Notes on a minibinder against a flavodoxin-like domain-containing protein

The target is a flavodoxin-like domain-containing protein, with this sequence: MDSIIVYVSIHHKNTEKVAKVIAEVLNARLVKPWEIKPEELLKYDLIGFGSGIYYWKHHRALFELINKLPKVEGKKAFIFSTAGLNIPFINHRKLRKVLREKGFEIVGEFSCRGWDTNGWLAEIGGLNKGHPNEKDLENARKFAENLKASI
The starting minibinder, which serves as the first working design, has this sequence: MDDYNFNYTLEEIIERTKEEFKEAMEQFLEIVKKHPDKKLIQKVLDYFDNFIKFIKDEGFDEIEEKEDLRIAYKEVKAEVKYLRDSFVKIVLSQ

Co-folded model of the target and the binder:
Amino acid sequence: MDSIIVYVSIHHKNTEKVAKVIAEVLNARLVKPWEIKPEELLKYDLIGFGSGIYYWKHHRALFELINKLPKVEGKKAFIFSTAGLNIPFINHRKLRKVLREKGFEIVGEFSCRGWDTNGWLAEIGGLNKGHPNEKDLENARKFAENLKASI
Amino acid sequence: MDDYNFNYTLEEIIERTKEEFKEAMEQFLEIVKKHPDKKLIQKVLDYFDNFIKFIKDEGFDEIEEKEDLRIAYKEVKAEVKYLRDSFVKIVLSQ
Repeated sequence: MDSIIVYVSIHHKNTEKVAKVIAEVLNARLVKPWEIKPEELLKYDLIGFGSGIYYWKHHRALFELINKLPKVEGKKAFIFSTAGLNIPFINHRKLRKVLREKGFEIVGEFSCRGWDTNGWLAEIGGLNKGHPNEKDLENARKFAENLKASI
Repeated sequence: MDDYNFNYTLEEIIERTKEEFKEAMEQFLEIVKKHPDKKLIQKVLDYFDNFIKFIKDEGFDEIEEKEDLRIAYKEVKAEVKYLRDSFVKIVLSQ
């Protein structure tokens, strides 16, 4: 199964660390949203989407790429994030919705804490310093192993 | 397909969400105790208030068609309000 991971990682490489662990397990190509055209993205059977969380949702660049996609059939997606407040019930809501509206089958979601120094949080050293930690990355590996075994 | 998370039930997701807010509040309380500052306290209150406003502005707890999800958003919003008020009481008692 050919796999690709589309991700945005702005601060502290939080999301990039997670994306690399998942890609290693899946043998997936890693790209940023602006590095791939919609038609090339659709050549993959499994597409991962991940970013840090901004205003309770994924980075806008993911939504911009997804918006350019036609309706799809038989495509599988997974979602991941790193966040100062690790609440994927809220944080993943919009991305989950737009992917389903495009016709993706969402086959997994992963999230963990990330070191968040956004805005005023920087003044206090941020939330979750040291995250993603080794346990977070091991959990990301287990997520990817379970995903690989189920598809 | 209506599954939010393949590893957890909706009830477990709600409880984990509440726990994340509790743990954030505990981090903020530790910092405020160490460096009491009215501006910092206000920024913490704004953090909670911004989430409450987000849920209200999006209408998740009123217009969400699935009753279980609407109730879940209401429960999370109520917990965040409770934590915010608890934070205020704790910092005023010092």
No binding has been measured here; the structures and the effects described are all output from a structure prediction model.

The first variant carries two substitutions, Phe21Asn in helix 1 and Glu64His in a loop. Together they are predicted to weaken binding, so the working design stays as it is. The binder's Phe21 lies against Leu85 and Ile87 of the target, and Asn21 only grazes them. Glu64 forms a salt bridge with the target's Arg93, and His64 finds no lasting partner. Glu20 and Gln27 also lose hydrogen bonds, while Asn5 gains contacts around Ile106, Gly108 and Glu109. A likely reason is that a small polar side chain covers the greasy Leu85 and Ile87 poorly, but the loss of the salt bridge may matter as much, and the pair does not separate them.

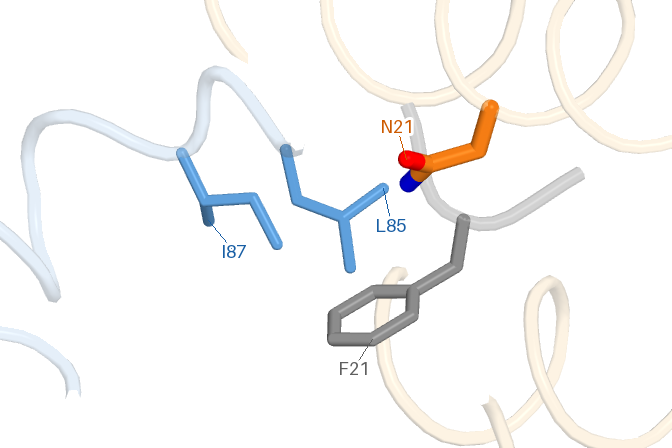
Close-up of Phe21Asn, with the old side chain in gray, the new one in orange and the target's Leu85 and Ile87 in blue. Throughout, dashed lines are the polar contacts of just the one model drawn; the text goes by what most predictions agree on, which may be fewer bonds.

The next variant pairs Phe21Ile in helix 1 with Lys43Phe in helix 2. Predicted binding is about unchanged, and neither substitution is carried forward. Ile21 keeps its contact with the target's Leu85 but gives up Ile87. Lys43 rests along Trp120, and Phe43 covers both Trp120 and Leu121. Around them, Lys39 and Ile55 pick up target contacts, while Phe28 loses Trp120 and Glu20 loses its hydrogen bond to the backbone of Asn86. The gains and losses may roughly cancel. Ile21 is at least still hydrophobic, as its neighbors on the target are.

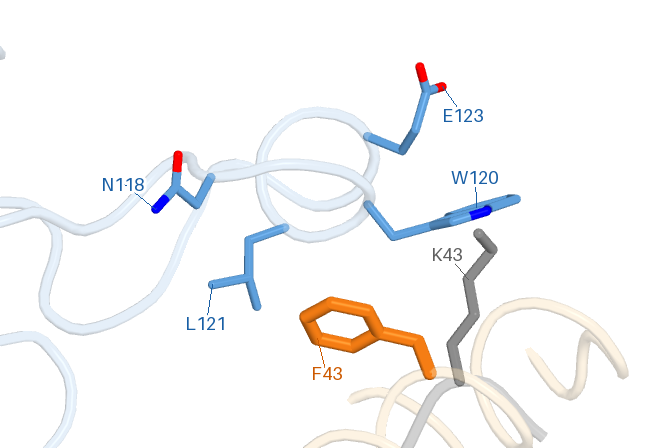
Close-up of Lys43Phe beside the target's Asn118, Trp120, Leu121 and Glu123.

Tyr4Phe, in the loop before helix 1, is tried alone. It is expected to make little difference, and the working design keeps its tyrosine. Tyr4 sits against the target's Phe89; Phe4 leaves that residue and just brushes Glu109. Gln27, farther along the binder, loses its hydrogen bond to Asn128. The substitution removes only a hydroxyl group and leaves the aromatic ring, which fits a small effect, although the contacts shift more than the prediction does.

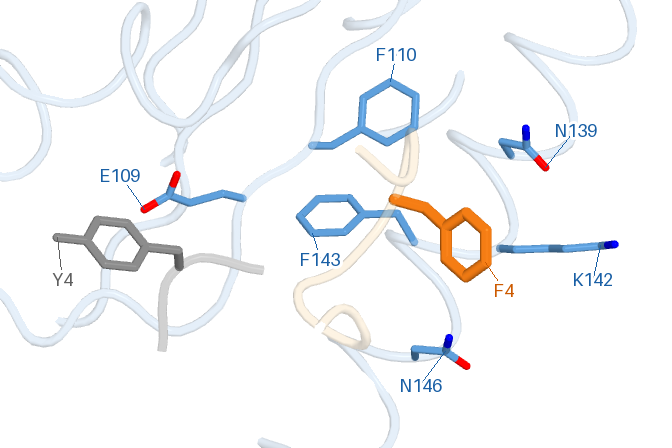
Close-up of Tyr4Phe, the old binder laid onto the new pose, with the target's Glu109, Phe110, Asn139, Lys142, Phe143 and Asn146.

Phe54Leu, in helix 2, is also a single substitution. The model sees no clear change in binding, and Phe54 stays. The phenylalanine spans the target's Trp56 and Ile90, whereas the leucine holds on to Trp56 alone. Leucine is smaller and has no ring, but it is still hydrophobic, which may be why the lost contact with Ile90 costs so little here.

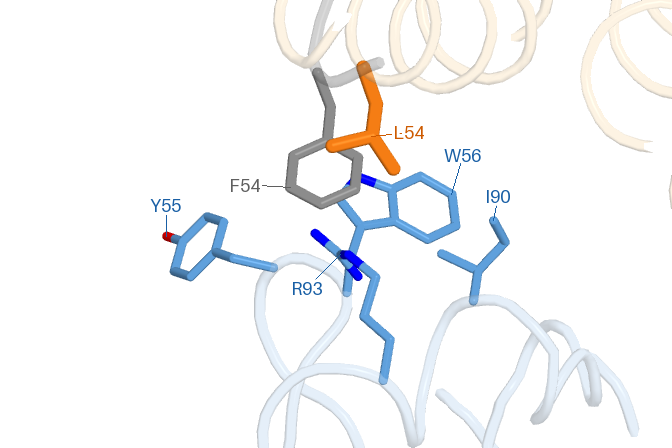
Close-up of Phe54Leu near the target's Tyr55, Trp56, Ile90 and Arg93.

Two phenylalanines change in the next variant: Phe21Lys in helix 1 and Phe51Gln in helix 2. Predicted binding is greatly reduced, and both are dropped. Lys21 keeps a contact with the target's Ile87 but loses Leu85. Gln51 still touches Trp56 and adds Leu85, but it gives up Ile90. Tyr73 gains a contact with Arg93. The number of neighbors hardly falls, so the change in character is the likelier cause: a charged and a polar side chain replace two hydrophobic ones among hydrophobic target residues. How the damage divides between them is not resolved.

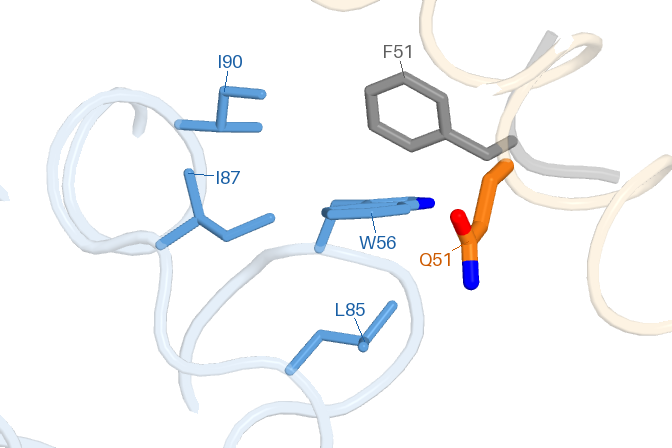
Close-up of Phe51Gln with the target's Trp56, Leu85, Ile87 and Ile90.

Asp3Glu, in the N-terminal loop, is combined with Phe51Glu in helix 2. The pair is predicted to weaken binding, and the working design does not change. Asp3 only skims the target's Arg96 and Arg100, and Glu3 has no lasting contact at all. Glu51 touches Trp56 and Leu85 but not Ile90, which Phe51 reaches. The binder also shifts in its pose, and Phe60 loses Arg93. Placing a negative charge among hydrophobic residues is a plausible cause, though the shift and the paired substitution leave room for doubt.

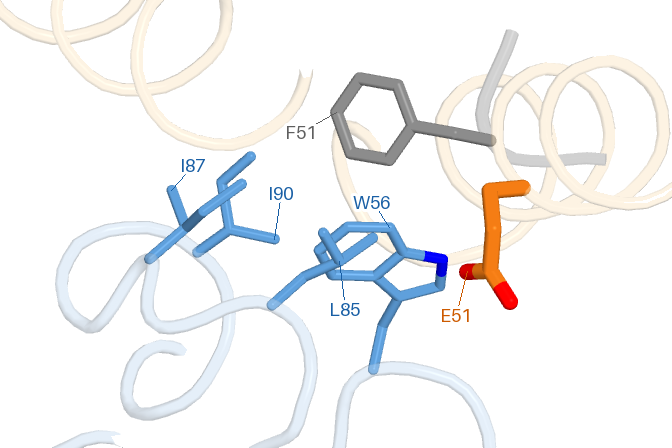
Close-up of Phe51Glu with the target's Trp56, Leu85, Ile87 and Ile90.

Val44Pro falls within helix 2. Predicted binding is about level with the working design, which keeps its valine. Residue 44 rests on the target's Trp120 before and after. Elsewhere, Phe28 loses Leu121 and Ile124 and Leu40 loses Trp120, while Tyr47 and Asn50 both gain Trp56, the latter through a hydrogen bond, and Tyr73 reaches Arg93. Proline usually disfavors a helix, so the level result is a surprise that the contacts do not fully explain.

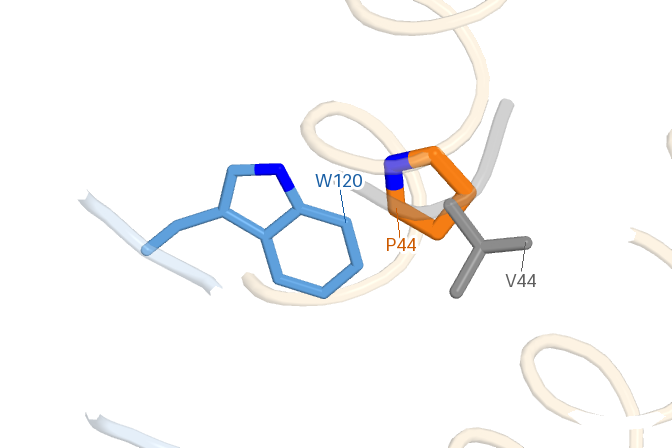
Close-up of Val44Pro against the target's Trp120.

Glu20Asp, in helix 1, shortens an acidic side chain. It is expected neither to help nor to hurt noticeably, and Glu20 is retained. Glu20 makes a salt bridge with the target's Arg113, a hydrogen bond to the backbone of Asn86, and contacts with Asn86 and Ile87. Asp20 keeps the salt bridge and the contact with Asn86 but loses the hydrogen bond and Ile87. The negative charge facing Arg113 survives, which may be what matters most at this position.

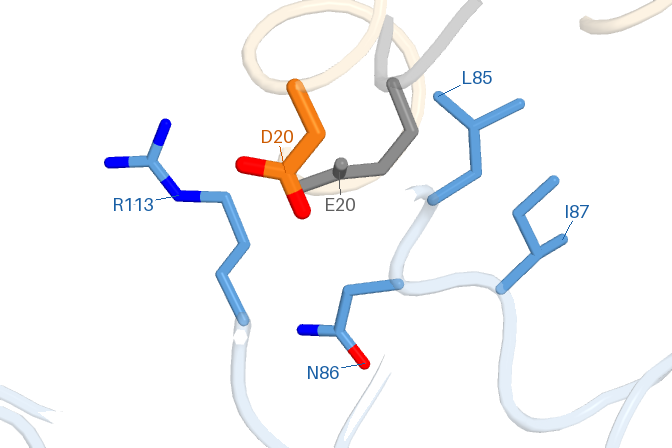
Close-up of Glu20Asp with the target's Leu85, Asn86, Ile87 and Arg113.

Asp3Lys reverses a charge in the N-terminal loop. Binding is predicted to stay about the same, and Asp3 remains. Asp3 has only marginal contact with the target's Arg96 and Arg100; Lys3 has equally marginal contact with Glu109, Phe110 and Ser111. Each charge ends up near at least one target residue of opposite sign, but with so little contact either way, a small effect is unsurprising.

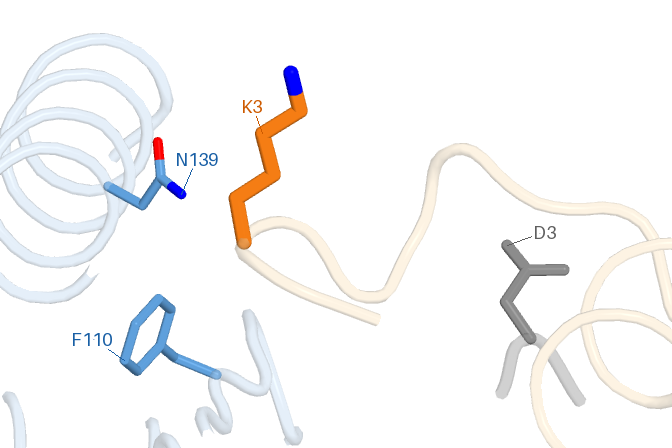
Close-up of Asp3Lys, the old binder laid onto the new pose, with the target's Phe110 and Asn139.

Phe28Ile, in helix 1, is made alone. It is predicted to strengthen binding, and it is carried forward as the new working design. The contacts do not explain why. Phe28 covers the target's Trp120, Leu121, Ile124 and Leu127, while the smaller Ile28 keeps only Trp120. Glu20 also loses its hydrogen bond to the backbone of Asn86. The one new contact is between Lys43 and Glu123, which carry opposite charges.

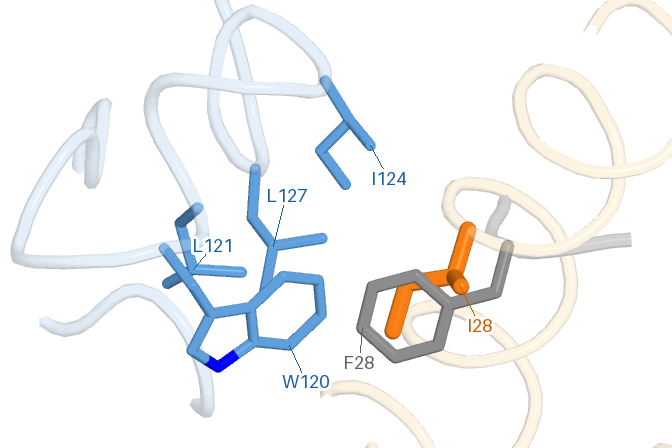
Close-up of Phe28Ile with the target's Trp120, Leu121, Ile124 and Leu127.

On this new background, Phe6Tyr in the N-terminal loop is joined by Ala24Phe in helix 1. Predicted binding is much the same, and neither is kept. Phe6 lies against the target's Pro88 and Glu109, while Tyr6 only brushes Gly108. Ala24 makes slight contact with Leu85 and Leu127; Phe24 is firmly against both and Trp120 as well. Meanwhile Gln27 loses Leu127 and its hydrogen bonds to Asn128, as Tyr47 and Asn50 gain Trp56 and Tyr73 gains a hydrogen bond to the backbone of Phe89. The larger ring at 24 seems to buy contacts that are paid for elsewhere.

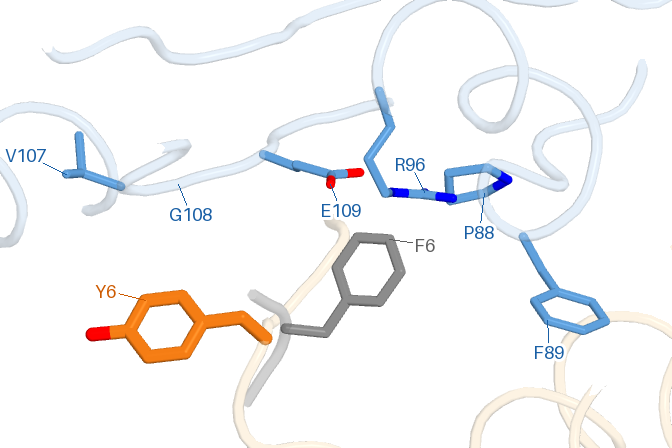
Close-up of Phe6Tyr with the target's Pro88, Phe89, Arg96, Val107, Gly108 and Glu109.

Phe6Tyr returns, now beside Asn5Val in the same loop. The model again places the variant about level with the working design, which is left alone. Val5, like Asn5, barely reaches the target's Glu109. Tyr6 this time settles against Ile106, Gly108 and Glu109, giving up Pro88, and Tyr4 gains Glu109. Tyr6 keeps the aromatic ring of Phe6, which may help it find a place here, but the added contacts bring no predicted benefit.

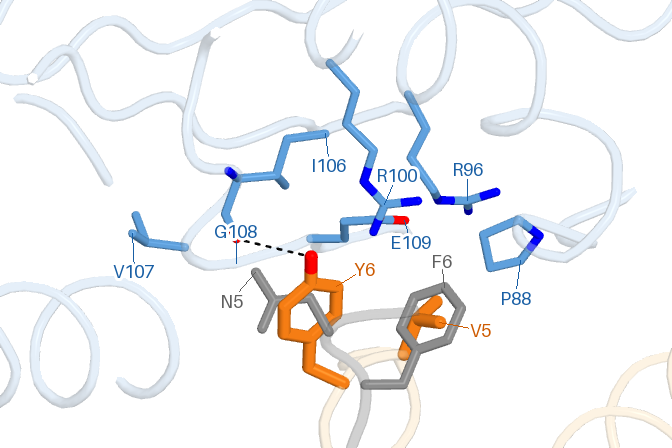
Close-up of Phe6Tyr and Asn5Val with the target's Pro88, Arg96, Arg100, Ile106, Val107, Gly108 and Glu109.

Tyr4Phe is tried again, this time with Ile28 in place. Predicted binding does not move appreciably, so Tyr4 stays. In this background both the tyrosine and the phenylalanine only graze the target's Glu109, and no other contact changes. With so light a touch, losing a hydroxyl group would be expected to matter little.

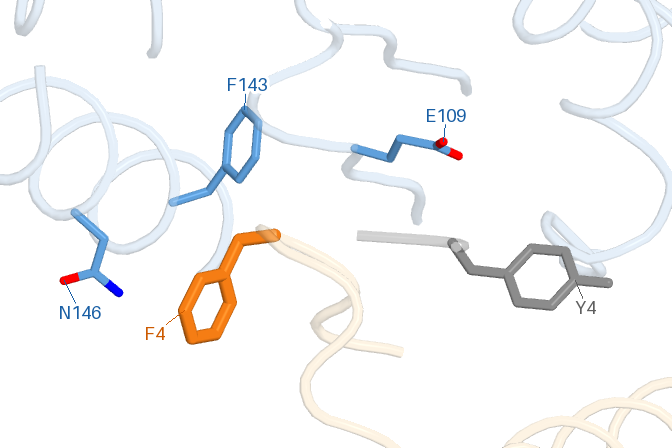
Close-up of Tyr4Phe, the old binder laid onto the new pose, with the target's Glu109, Phe143 and Asn146.

Tyr4Arg in the N-terminal loop is combined with Phe54Leu in helix 2. This variant is predicted to bind far more weakly, and the working design stands. Arg4 moves onto the target's Phe110 and Phe143. Leu54 keeps Trp56 and adds Tyr55 but loses Ile90. Leu10 lets go of Phe89 and Ile28 lets go of Trp120, while Glu20 regains its hydrogen bond to the backbone of Asn86. Phe54Leu alone made no clear difference in the starting design, so suspicion falls on Arg4, which brings a positive charge to two aromatic residues. The pairing, and the different residue at 28, keep that tentative.

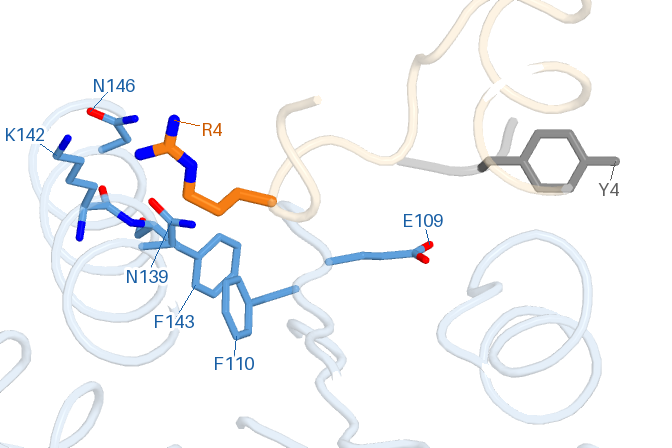
Close-up of Tyr4Arg, the old binder laid onto the new pose, with the target's Glu109, Phe110, Asn139, Lys142, Phe143 and Asn146.

Phe51Ile in helix 2 is paired with Ala72Gly in helix 3. Little change is expected in binding, and neither substitution is adopted. Ile51 keeps the target's Trp56 but loses Ile90, and Gly72, with no side chain beyond hydrogen, loses Ala72's contact with Phe89. Phe21 gains Trp56 and Ala24 gains Leu127. Ile51 is smaller than phenylalanine but still hydrophobic, which may account for its being tolerated.

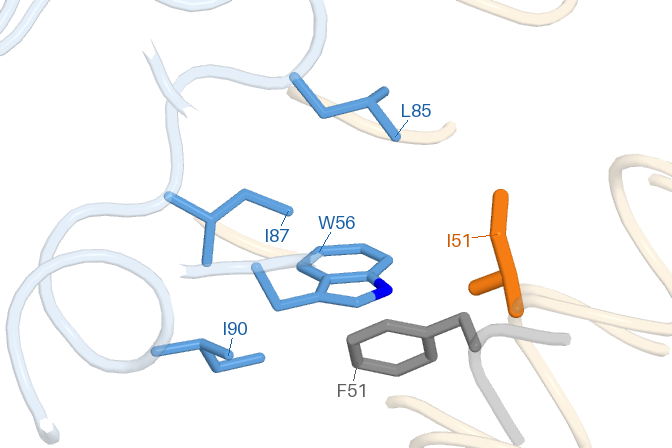
Close-up of Phe51Ile with the target's Trp56, Leu85, Ile87 and Ile90.

Thr17Ile and Ile28Phe, both in helix 1, are made together, the second restoring the original residue at 28. Predicted binding is improved, and the pair becomes the new working design. Residue 17 touches the target's Ile87 before and after, but isoleucine offers it a larger, fully hydrophobic side chain. Phe28 again covers Trp120, Leu121, Ile124 and Leu127. The pose shifts: Tyr8 takes up Phe89 as Leu10 leaves it, Arg16 and Glu20 gain hydrogen bonds to the backbone of Asn86, Phe21 loses Ile87, and Lys43 loses Glu123. The better hydrophobic match is a reasonable explanation, but this comparison does not divide the gain between the two.

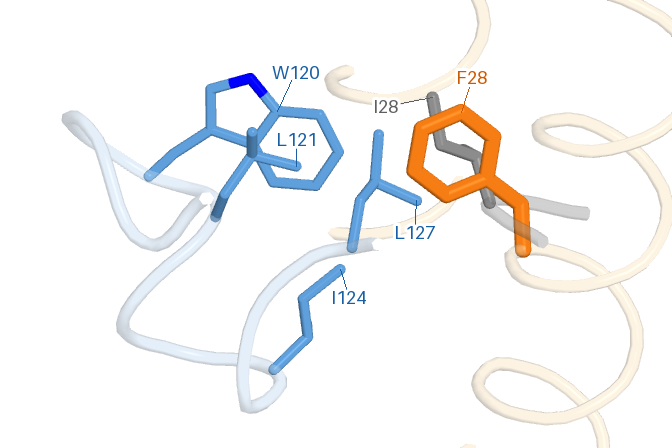
Close-up of Ile28Phe with the target's Trp120, Leu121, Ile124 and Leu127.

Arg16Tyr in helix 1 is combined with Phe54Leu in helix 2. The result is a large predicted loss of binding, and both are rejected. Tyr16 keeps the hydrogen bond to the backbone of the target's Asn86, adds one to its side chain, and reaches Pro88. Leu54 gives up Ile90 and Arg93 for Tyr55. Phe21 and Leu69 gain contacts, but Tyr8 and Glu62 lose Phe89, and Glu58 loses its salt bridge with Arg93. Losing that pairing of opposite charges may contribute; the local contacts of Tyr16 do not explain the fall.

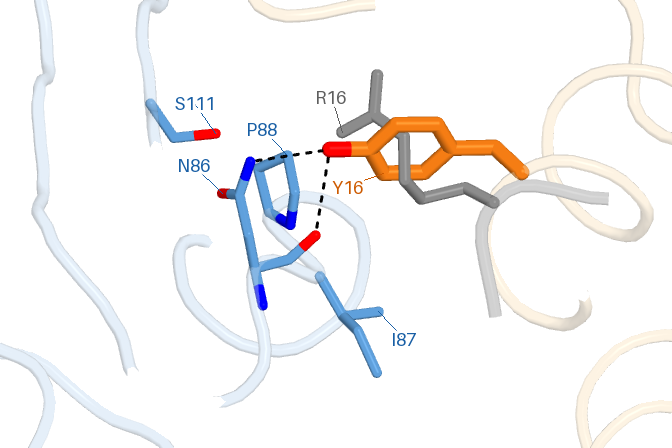
Close-up of Arg16Tyr with the target's Asn86, Ile87, Pro88 and Ser111.

The best design overall is therefore the one with Ile17 and Phe28. Because Phe28 is also the original residue, it differs from the starting design only by Thr17Ile, and it is predicted to bind far better. That direct comparison credits the gain to Ile17 on the original background.
The final sequence is: MDDYNFNYTLEEIIERIKEEFKEAMEQFLEIVKKHPDKKLIQKVLDYFDNFIKFIKDEGFDEIEEKEDLRIAYKEVKAEVKYLRDSFVKIVLSQ

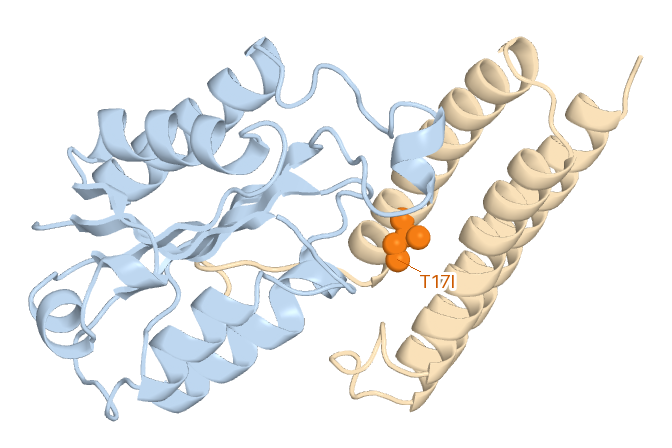
The whole final complex, target in pale blue and binder in pale orange, with the side chain that differs from the start, Ile17, as orange spheres.

For this target, the predictions favor a hydrophobic core with acidic residues around it. Position 17 wants a hydrophobic side chain against the target's Ile87, and isoleucine there is the clearest gain. Positions 21 and 51, which face Leu85, Trp56 and Ile90, also appear to want hydrophobic residues: isoleucine is tolerated at each, while every polar or charged replacement belongs to a losing pair. Position 28 accepts phenylalanine or isoleucine against Trp120, and the best design uses phenylalanine. At 54, leucine is harmless alone but appears in two badly weakened pairs, so phenylalanine is the cautious choice.

Acidic residues suit the target's arginines: Glu20 faces Arg113, Glu58 faces Arg93 and Glu62 faces Arg96. At 20, the shorter aspartate is tolerated. Arg16 is worth keeping for its hydrogen bond to the backbone of Asn86, though the case against tyrosine there is clouded by Leu54. Positions 3, 5 and 6 tolerate the changes tried without clear benefit, and position 4 tolerates phenylalanine. What to avoid, as far as paired substitutions can show, is polar or charged side chains at 21 and 51, and arginine at 4. A longer list of contacts is not a reliable guide by itself, since Phe28Ile is predicted to help while losing several.